The binder covered a surface of strands and loops on a macroglobulin domain-containing protein from Mucilaginibacter, where hydrophobic side chains lay among charged and polar ones.

Target sequence: MKKLFFNYILVSLLFLTGFYFKAGAQNVQVEAKIDQTTIRIGDQTKLHLTVHQPVKEQVNFPKLTDTITGKVLIVSANKPDTAVDKNNQGSIMVSQTYTITSFDAGTYTVPQFAFGTKAGVLKTNELTLQVETVKVDTTKAIYDIKQPLVSFLHIF

Starting sequence of the 68-residue minibinder: GLSREEYAERLADNYREVIELLKAKLAAGGLSRSQRARLERHLARLEAEYPEFVNRERREREAARLAQ

Computed backbone of the complex, before any changes:
Amino acid sequence: MKKLFFNYILVSLLFLTGFYFKAGAQNVQVEAKIDQTTIRIGDQTKLHLTVHQPVKEQVNFPKLTDTITGKVLIVSANKPDTAVDKNNQGSIMVSQTYTITSFDAGTYTVPQFAFGTKAGVLKTNELTLQVETVKVDTTKAIYDIKQPLVSFLHIF
Amino acid sequence: GLSREEYAERLADNYREVIELLKAKLAAGGLSRSQRARLERHLARLEAEYPEFVNRERREREAARLAQ
């Protein structure tokens, strides 16, 4: 009885210690944000990929191609920028910023991005980017003779 | 909001700016063969679209002027 109870306590303590150690060691958080989530055709907005991490942790950023999804283009990318976390001086915030645009109206799902860490893969949040045209007010029965700029009726 | 003429001017500026950004990306190098090919397709599309847009806007301005 005493030996079995002691073994249960020891195993429970090891399990709890292992659980807390893994949770504490995984002090990496990843985030995606778009500055303007509704833009007009051809407008540019910024996609920010941000990692909150301990100073010495190695985190591998995703390598994004020339498009994000569908017809959303990456027109430039900044080098990753590092800032000290004001709330925790043992931590840093690493950000990579992409300038994105689309010349096709639509609602686009910006997918989760995968970051590599020692503990495995972390995925960012999903986002939505809306790309709108300008509605043209016409007063004649010949409204469809010519689209003035772009095909903008597909959004509505 | 923007007037139609202001929006058209903004869109023309956006075409020009993005075309120049894609050209700069191509000129900087460091792209894989597949990345370069995709970028060139996007650039070619925009370079084809931009003059057609500008020509359409010019014609619509003239038509509106004559109809006043």
């Amino acid at each position: 009885m005493k030996k079995l109870f002691f073994n249960y306590i020891l195993v429970s303590l090891l399990f709890l210690t292992g659980f807390y150690f893994k949770a504490g060691a995984q002090n990496v958080q990843v985030e995606a944000k778009i500055d303007q989530t509704t833009i007009r055709i051809g407008d540019q907005t910024k996609l920010h990929l941000t990692v909150h991490q301990p100073v010495k942790e190695q985190v591998n950023f995703p390598k994004l191609t020339d498009t994000i999804t569908g017809k959303v283009l990456i027109v430039s990318a900044n080098k990753p920028d590092t800032a000290v976390d004001k709330n925790n001086q043992g931590s840093i915030m690493v950000s990579q910023t992409y300038t994105i645009t689309s010349f096709d109206a639509g609602t686009y799902t910006v997918p989760q991005f995968a970051f590599g860490t020692k503990a495995g893969v972390l995925k960012t949040n999903e986002l939505t980017l809306q790309v709108e045209t300008v509605k043209v007010d016409t007063t004649k029965a010949i409204y469809d003779i010519k689209q003035p700029l772009v095909s903008f009726l597909h959004i509505f | 909001g923007l007037s139609r003429e202001e929006y058209a001017e903004r869109l023309a500026d956006n075409y020009r700016e993005v075309i120049e950004l894609l050209k700069a990306k191509l000129a900087a190098g460091g792209l894989s063969r597949s990345q370069r090919a995709r970028l060139e397709r996007h650039l070619a599309r925009l370079e084809a679209e931009y003059p057609e847009f500008v020509n359409r806007e010019r014609r619509e301005r003239e038509a509106a002027r004559l109809a006043q």

The binder's first helix ran from target Arg40 and Val134 across Phe103 to Val75, while its second met target Asp66, Leu73, Phe103 and Asp104. All structures and outcomes here were computed, and none came from an experiment. Each trial altered the parent sequence, meaning the best design up to that point. Residues belong to the binder unless assigned to the target.

## Trial 1: position 45

The change p.Arg45Gly was predicted to diminish binding greatly. Arg45, in helix 2, had formed a salt bridge with target Asp104. Glycine offered no side chain in its place and may also have loosened the helix; no reliable binding pose emerged.

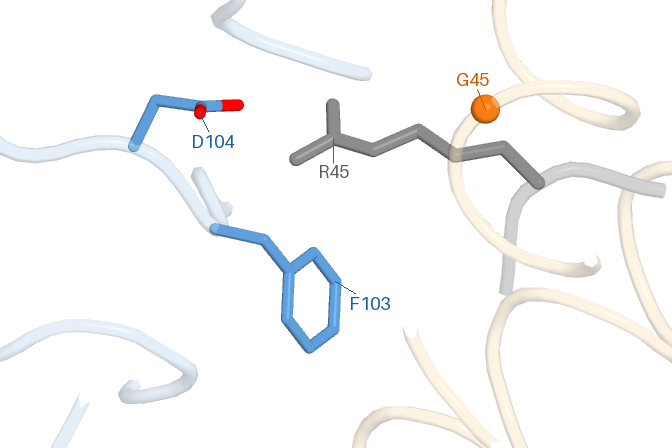
The p.Arg45Gly site, with the old residue gray, the new one orange, and target Phe103 and Asp104 blue. Only one of the repeated predictions is pictured each time, with dashes for its possible hydrogen bonds; the text follows the consensus of the predictions, so the two can differ.

## Trial 2: positions 11 and 57

The pair p.Leu11Asn/p.Glu57Asp underperformed badly in silico. Leu11, in helix 1, had rested against target Ile41 and Phe103, whereas Glu57, in helix 2, had no lasting contact. The variant's placement was uncertain. An amide may have suited that hydrophobic patch poorly, but neither change was tested alone.

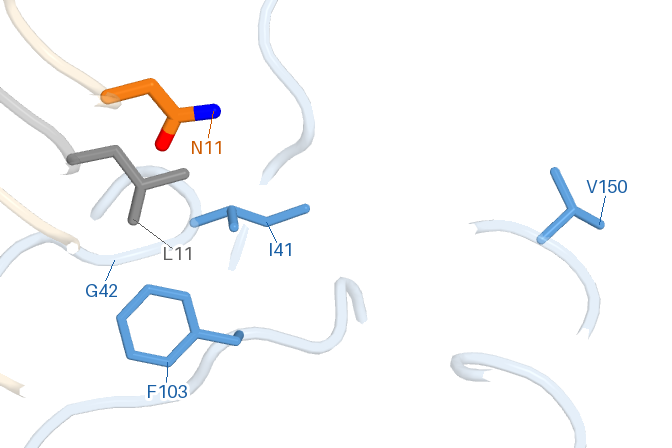
The p.Leu11Asn site beside target Ile41, Gly42, Phe103 and Val150.

## Trial 3: position 39

With p.Leu39Asp, the modelled interface deteriorated sharply. Leu39, in helix 2, had lain against target Asp66. Placing one carboxylate beside another probably caused repulsion, and the binder had no dependable pose.

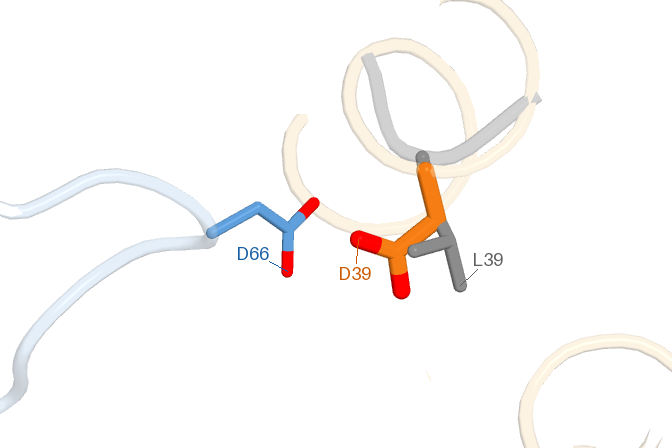
The p.Leu39Asp variant overlaid on the parent pose, near target Asp66.

## Trial 4: position 45

The p.Arg45Met variant was predicted to bind far worse and could not be placed with confidence. Methionine kept much of arginine's length but could not form its salt bridge with target Asp104, suggesting that polar pairing mattered more than bulk.

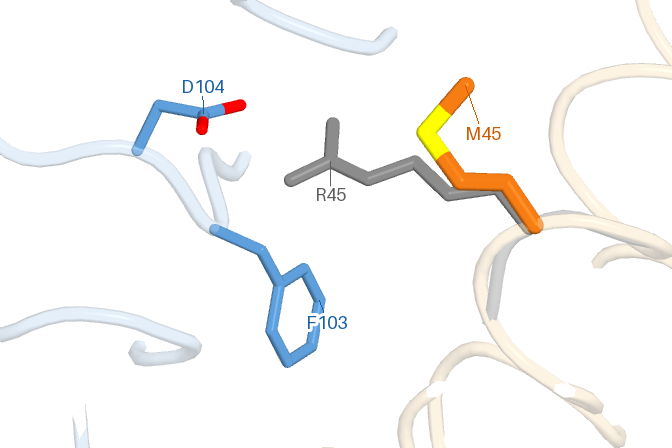
The p.Arg45Met variant overlaid on the parent pose, near target Phe103 and Asp104.

## Trial 5: position 17

The change p.Glu17Gln underperformed in silico. Glu17, in helix 1, had only grazed target Gln44, whereas glutamine hydrogen-bonded to it in a shifted pose. That added bond left the decline unexplained.

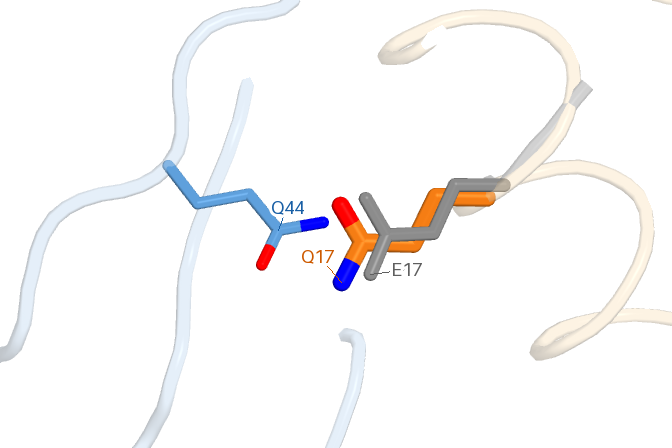
The p.Glu17Gln site with target Gln44.

## Trial 6: position 35

The change p.Gln35Arg was predicted to boost binding and entered the parent sequence. Gln35, in helix 2, had scarcely reached target Asp66; the longer, positive arginine formed a salt bridge with it, plausibly the source of the gain.

As the pose shifted, Asn14 exchanged its hydrogen bond to target Asp43 for bonds to target Gln44 and Thr101, and Glu17 also bonded to target Gln44. Val18 left target Thr101, and Lys25 lost its bond to the backbone of target Ile74.

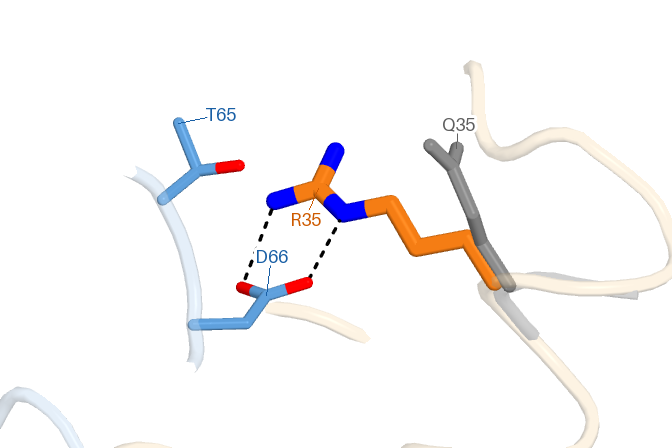
The p.Gln35Arg site with target Thr65 and Asp66.

## Trial 7: positions 11 and 14

With p.Leu11Thr/p.Asn14Arg, the modelled interface improved, and both helix 1 changes were retained. Leu11 had pressed against target Phe103, which the smaller threonine merely brushed. Arg14 gave up asparagine's hydrogen bonds to target Gly42, Gln44 and Thr101, and lay along target Gln44 and Phe103.

The binder shifted, bringing Arg4 onto target Val134, His42 onto target Thr67 and Arg45 onto target Lys71, while Glu17 left target Val75. Broader packing may have outweighed the lost bonds, though neither change could be credited separately.

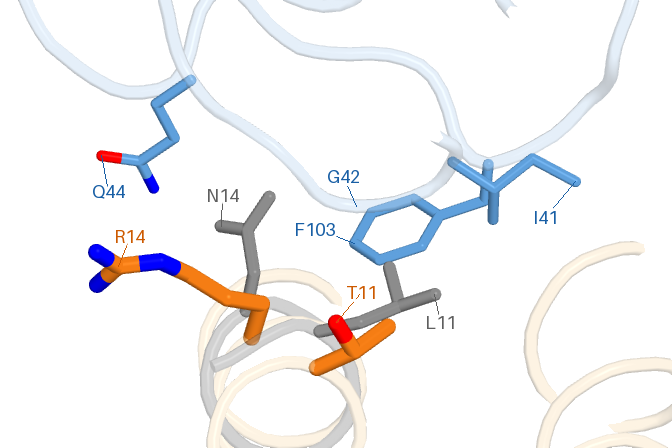
The p.Leu11Thr/p.Asn14Arg sites with target Ile41, Gly42, Gln44 and Phe103.

## Trial 8: position 7

The p.Tyr7Arg variant was predicted to bind much worse. Tyr7, in helix 1, had nestled against target Arg40 and Val134 and hydrogen-bonded to the backbone of target Ile41. Arginine replaced these contacts with a probably repulsive charge near target Arg40, and Arg4 slipped off target Val134.

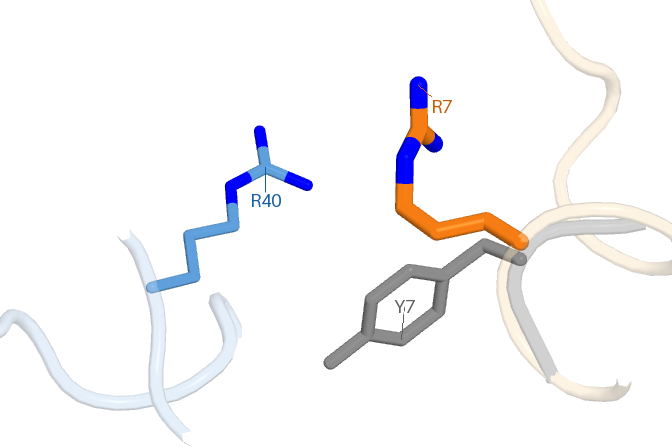
The p.Tyr7Arg site with target Arg40.

## Trial 9: position 10

The change p.Arg10Ser underperformed severely in silico, leaving the pose uncertain. Arg10, in helix 1, had formed a salt bridge with target Asp43 despite lying near the positive target Arg40. Losing the bridge to a short, neutral serine apparently cost more than any relief from repulsion returned.

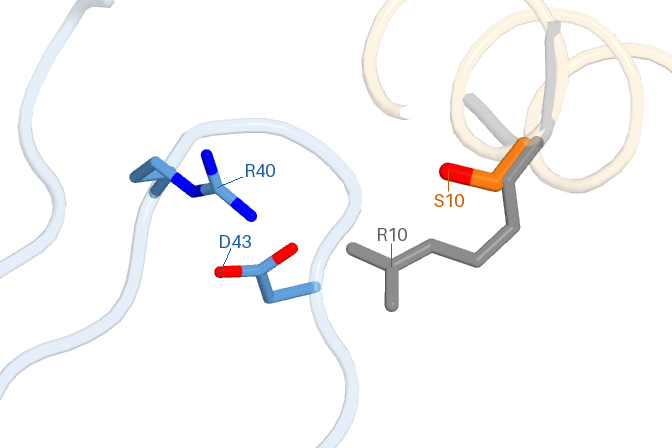
The p.Arg10Ser variant overlaid on the parent pose, near target Arg40 and Asp43.

## Trial 10: position 5

With p.Glu5Val, the modelled interface deteriorated. Neither side chain at this helix 1 position steadily touched the target, so the effect was presumably indirect. In the shifted pose, Arg14 gained contact with target Gly42, but Arg4 and Tyr7 left target Val134, and Tyr7 lost its bond to target Ile41.

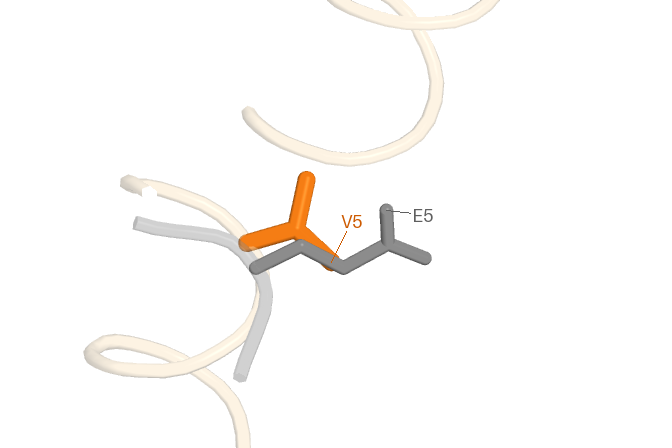
The p.Glu5Val site, with no target residue close enough to draw.

## Trial 11: position 15

The change p.Tyr15His was predicted to diminish binding markedly. Tyr15, in helix 1, had leaned on target Phe103. The smaller, more polar histidine ring probably covered that hydrophobic side chain less well, and no trustworthy pose was found.

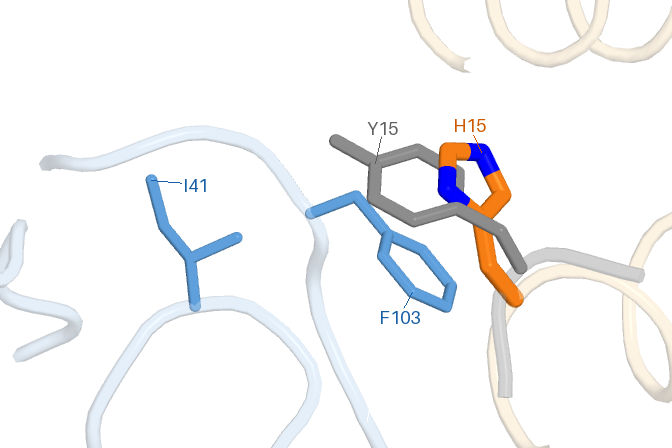
The p.Tyr15His variant overlaid on the parent pose, near target Ile41 and Phe103.

## Trial 12: positions 6 and 14

The p.Glu6Leu/p.Arg14Trp variant was predicted to bind far worse, and its placement was unresolved. In helix 1, Glu6 had made no stable contact, while Arg14 had lain against target Gln44 and Phe103. Rigid tryptophan may have fitted poorly where arginine could bend, although Leu6 could also have contributed.

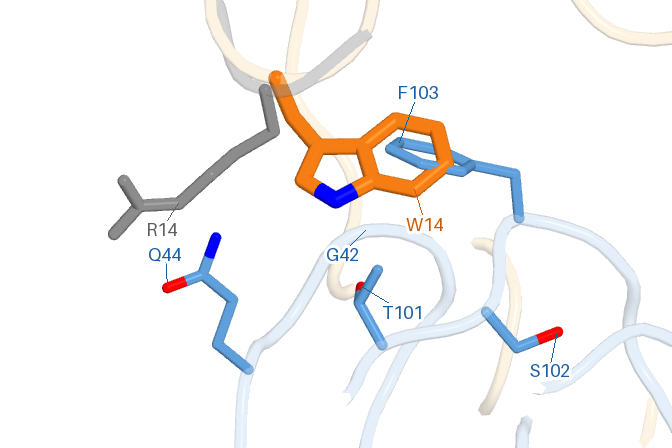
The p.Arg14Trp site overlaid on the parent pose, near target Gly42, Gln44, Thr101 and Phe103.

## Trial 13: position 49

The change p.Glu49Gly outperformed the parent sequence in silico and was carried forward. Glu49, in helix 2, had held a negative charge near target Asp104; glycine made no steady contact and probably relieved that repulsion. As the binder shifted, His42 went from packing against target Thr67 to hydrogen-bonding with it, and Leu46 reached target Leu73.

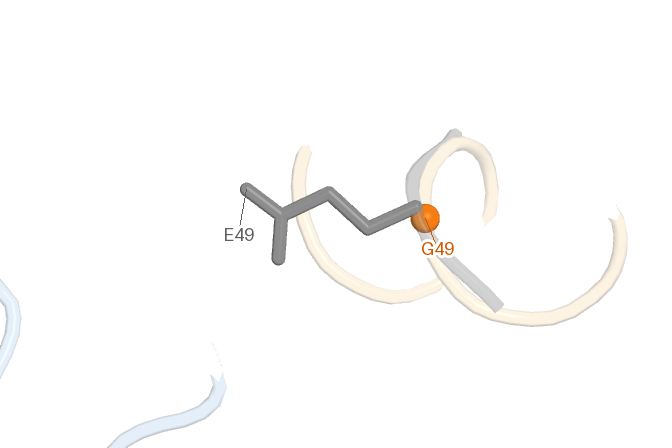
The p.Glu49Gly site, with no target residue near enough to show.

## Trial 14: position 35

The p.Arg35His variant was predicted to bind about equally well, so the parent sequence kept arginine. Histidine replaced the salt bridge to target Asp66 with a hydrogen bond. Lys25 also lost its bridge to that aspartate as the pose moved, but Arg38 formed one and bonded to target Thr67, perhaps compensating.

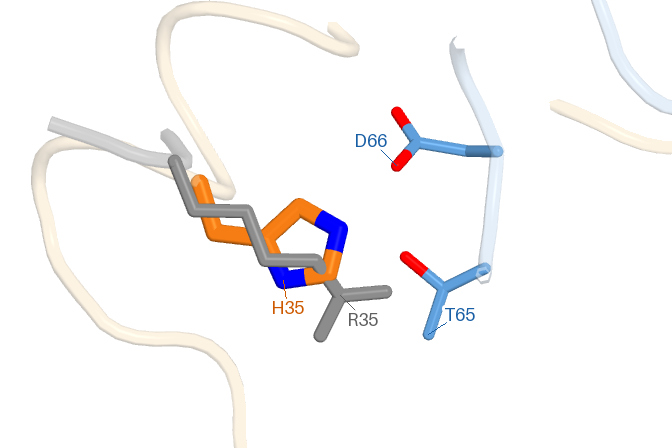
The p.Arg35His site with target Thr65 and Asp66.

## Trial 15: positions 7 and 14

With p.Tyr7Arg/p.Arg14Tyr, the modelled interface deteriorated greatly, and no credible pose remained. The pair removed the ring beside target Arg40 and Val134 and the arginine along target Gln44 and Phe103. Because p.Tyr7Arg had already fared badly alone, this trial revealed little about Tyr14.

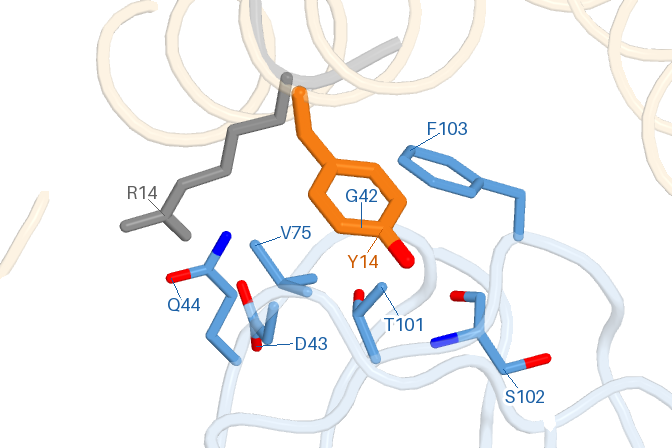
The p.Arg14Tyr site overlaid on the parent pose, with target residues including Asp43, Gln44 and Phe103.

## Trial 16: position 57

The change p.Glu57Leu underperformed in silico. Neither residue at this helix 2 position engaged the target consistently. The pose shifted and Arg4 lost target Val134, but the contacts did not show why.

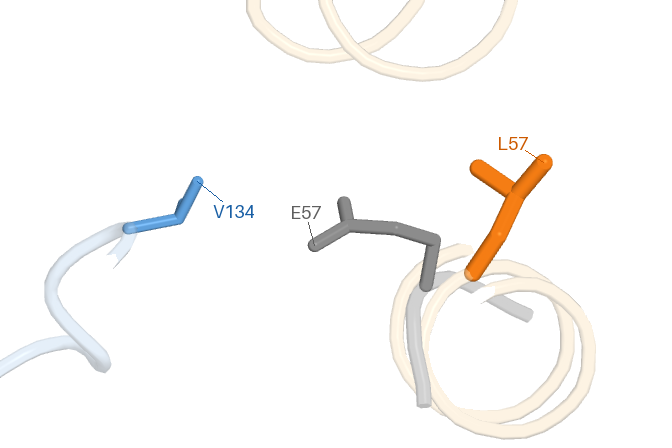
The p.Glu57Leu site with target Val134.

## Trial 17: positions 4 and 35

The pair p.Arg4Lys/p.Arg35Met was predicted to diminish binding severely, and the binder adopted a different pose. Lys4, in helix 1, did not preserve arginine's contact with target Val134. Uncharged Met35 lost the salt bridge to target Asp66 and only skimmed target Ile74. Either loss could have mattered.

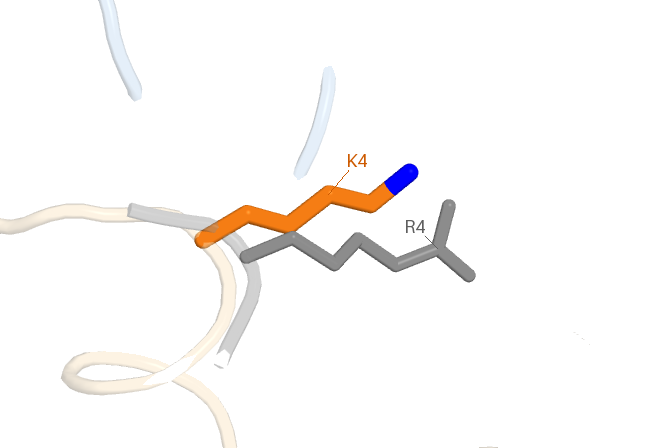
The p.Arg4Lys site, with no target residue within drawing range.

## Trial 18: position 25

The p.Lys25Val variant underperformed by a wide margin in silico. Lys25, in helix 1, had hydrogen-bonded to the backbone of target Thr65 and formed a salt bridge with target Asp66. Short, nonpolar valine could do neither, which may explain why its pose was ill-defined.

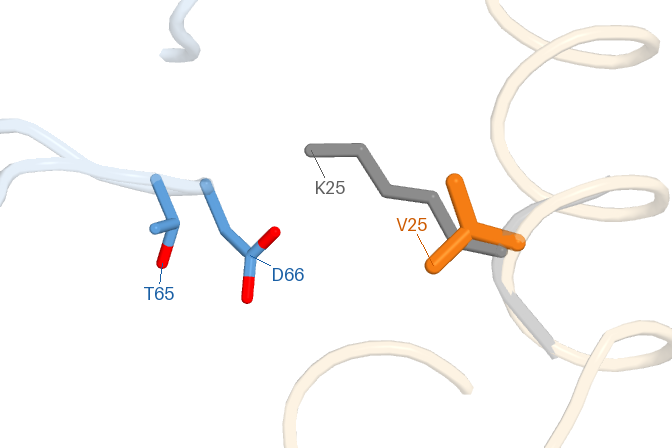
The p.Lys25Val variant overlaid on the parent pose, near target Thr65 and Asp66.

## Trial 19: position 45

The change p.Arg45Asn left predicted binding about the same and was not adopted. Arg45 had formed a salt bridge with target Asp104 while lying against the like-charged target Lys71. Asparagine hydrogen-bonded to target Asp104 without that charge conflict. Its polar side chain may explain the contrast with glycine and methionine, though those were tested in an earlier parent sequence.

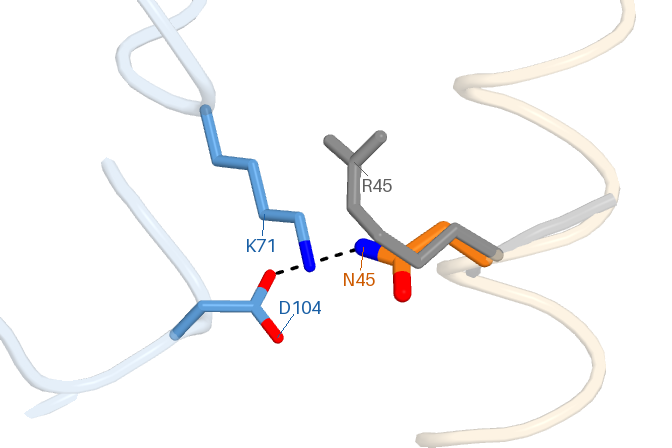
The p.Arg45Asn site with target Lys71 and Asp104.

## The design and its target

The best design carried p.Leu11Thr/p.Asn14Arg/p.Gln35Arg/p.Glu49Gly. It was predicted to bind far better than the starting design, with a confidently modelled interface.

Final sequence: GLSREEYAERTADRYREVIELLKAKLAAGGLSRSRRARLERHLARLEAGYPEFVNRERREREAARLAQ

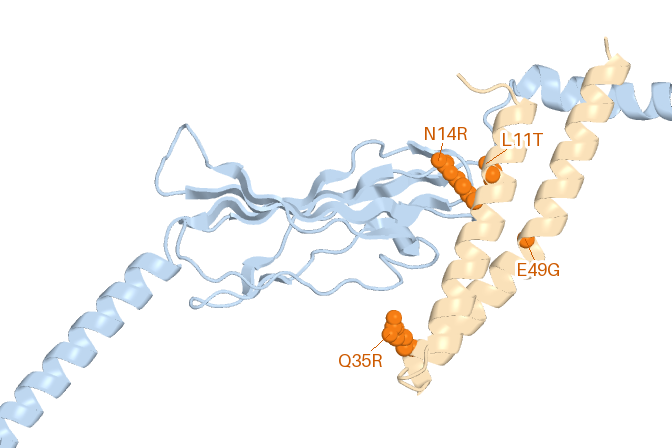
The whole complex, with the target pale blue, the binder pale orange and the side chains that differ from the start as orange spheres.

The predictions favored a hydrophobic centre: Tyr15, Val18 and Leu46 around target Phe103, Leu21 on target Val75, and His42 and Leu46 on target Leu73. Of these, only position 15 was varied, and tyrosine was preferred to histidine. Nearby, long, flexible Arg14 and small Thr11 were favored as a pair. At one end, aromatic Tyr7 supplied both packing and a hydrogen bond, sharing target Val134 with Arg4.

Around that centre, the predictions favored positive or hydrogen-bonding partners for the target's aspartates: Arg10 for target Asp43, Lys25 and either arginine or histidine at 35 for target Asp66, and arginine or asparagine at 45 for target Asp104. They argued against acidic residues at 39 and 49, arginine at 7, and nonpolar replacements at 25 and 45. They also disfavored hydrophobic replacements for Glu5 and Glu57, even though neither position held a steady contact with the target.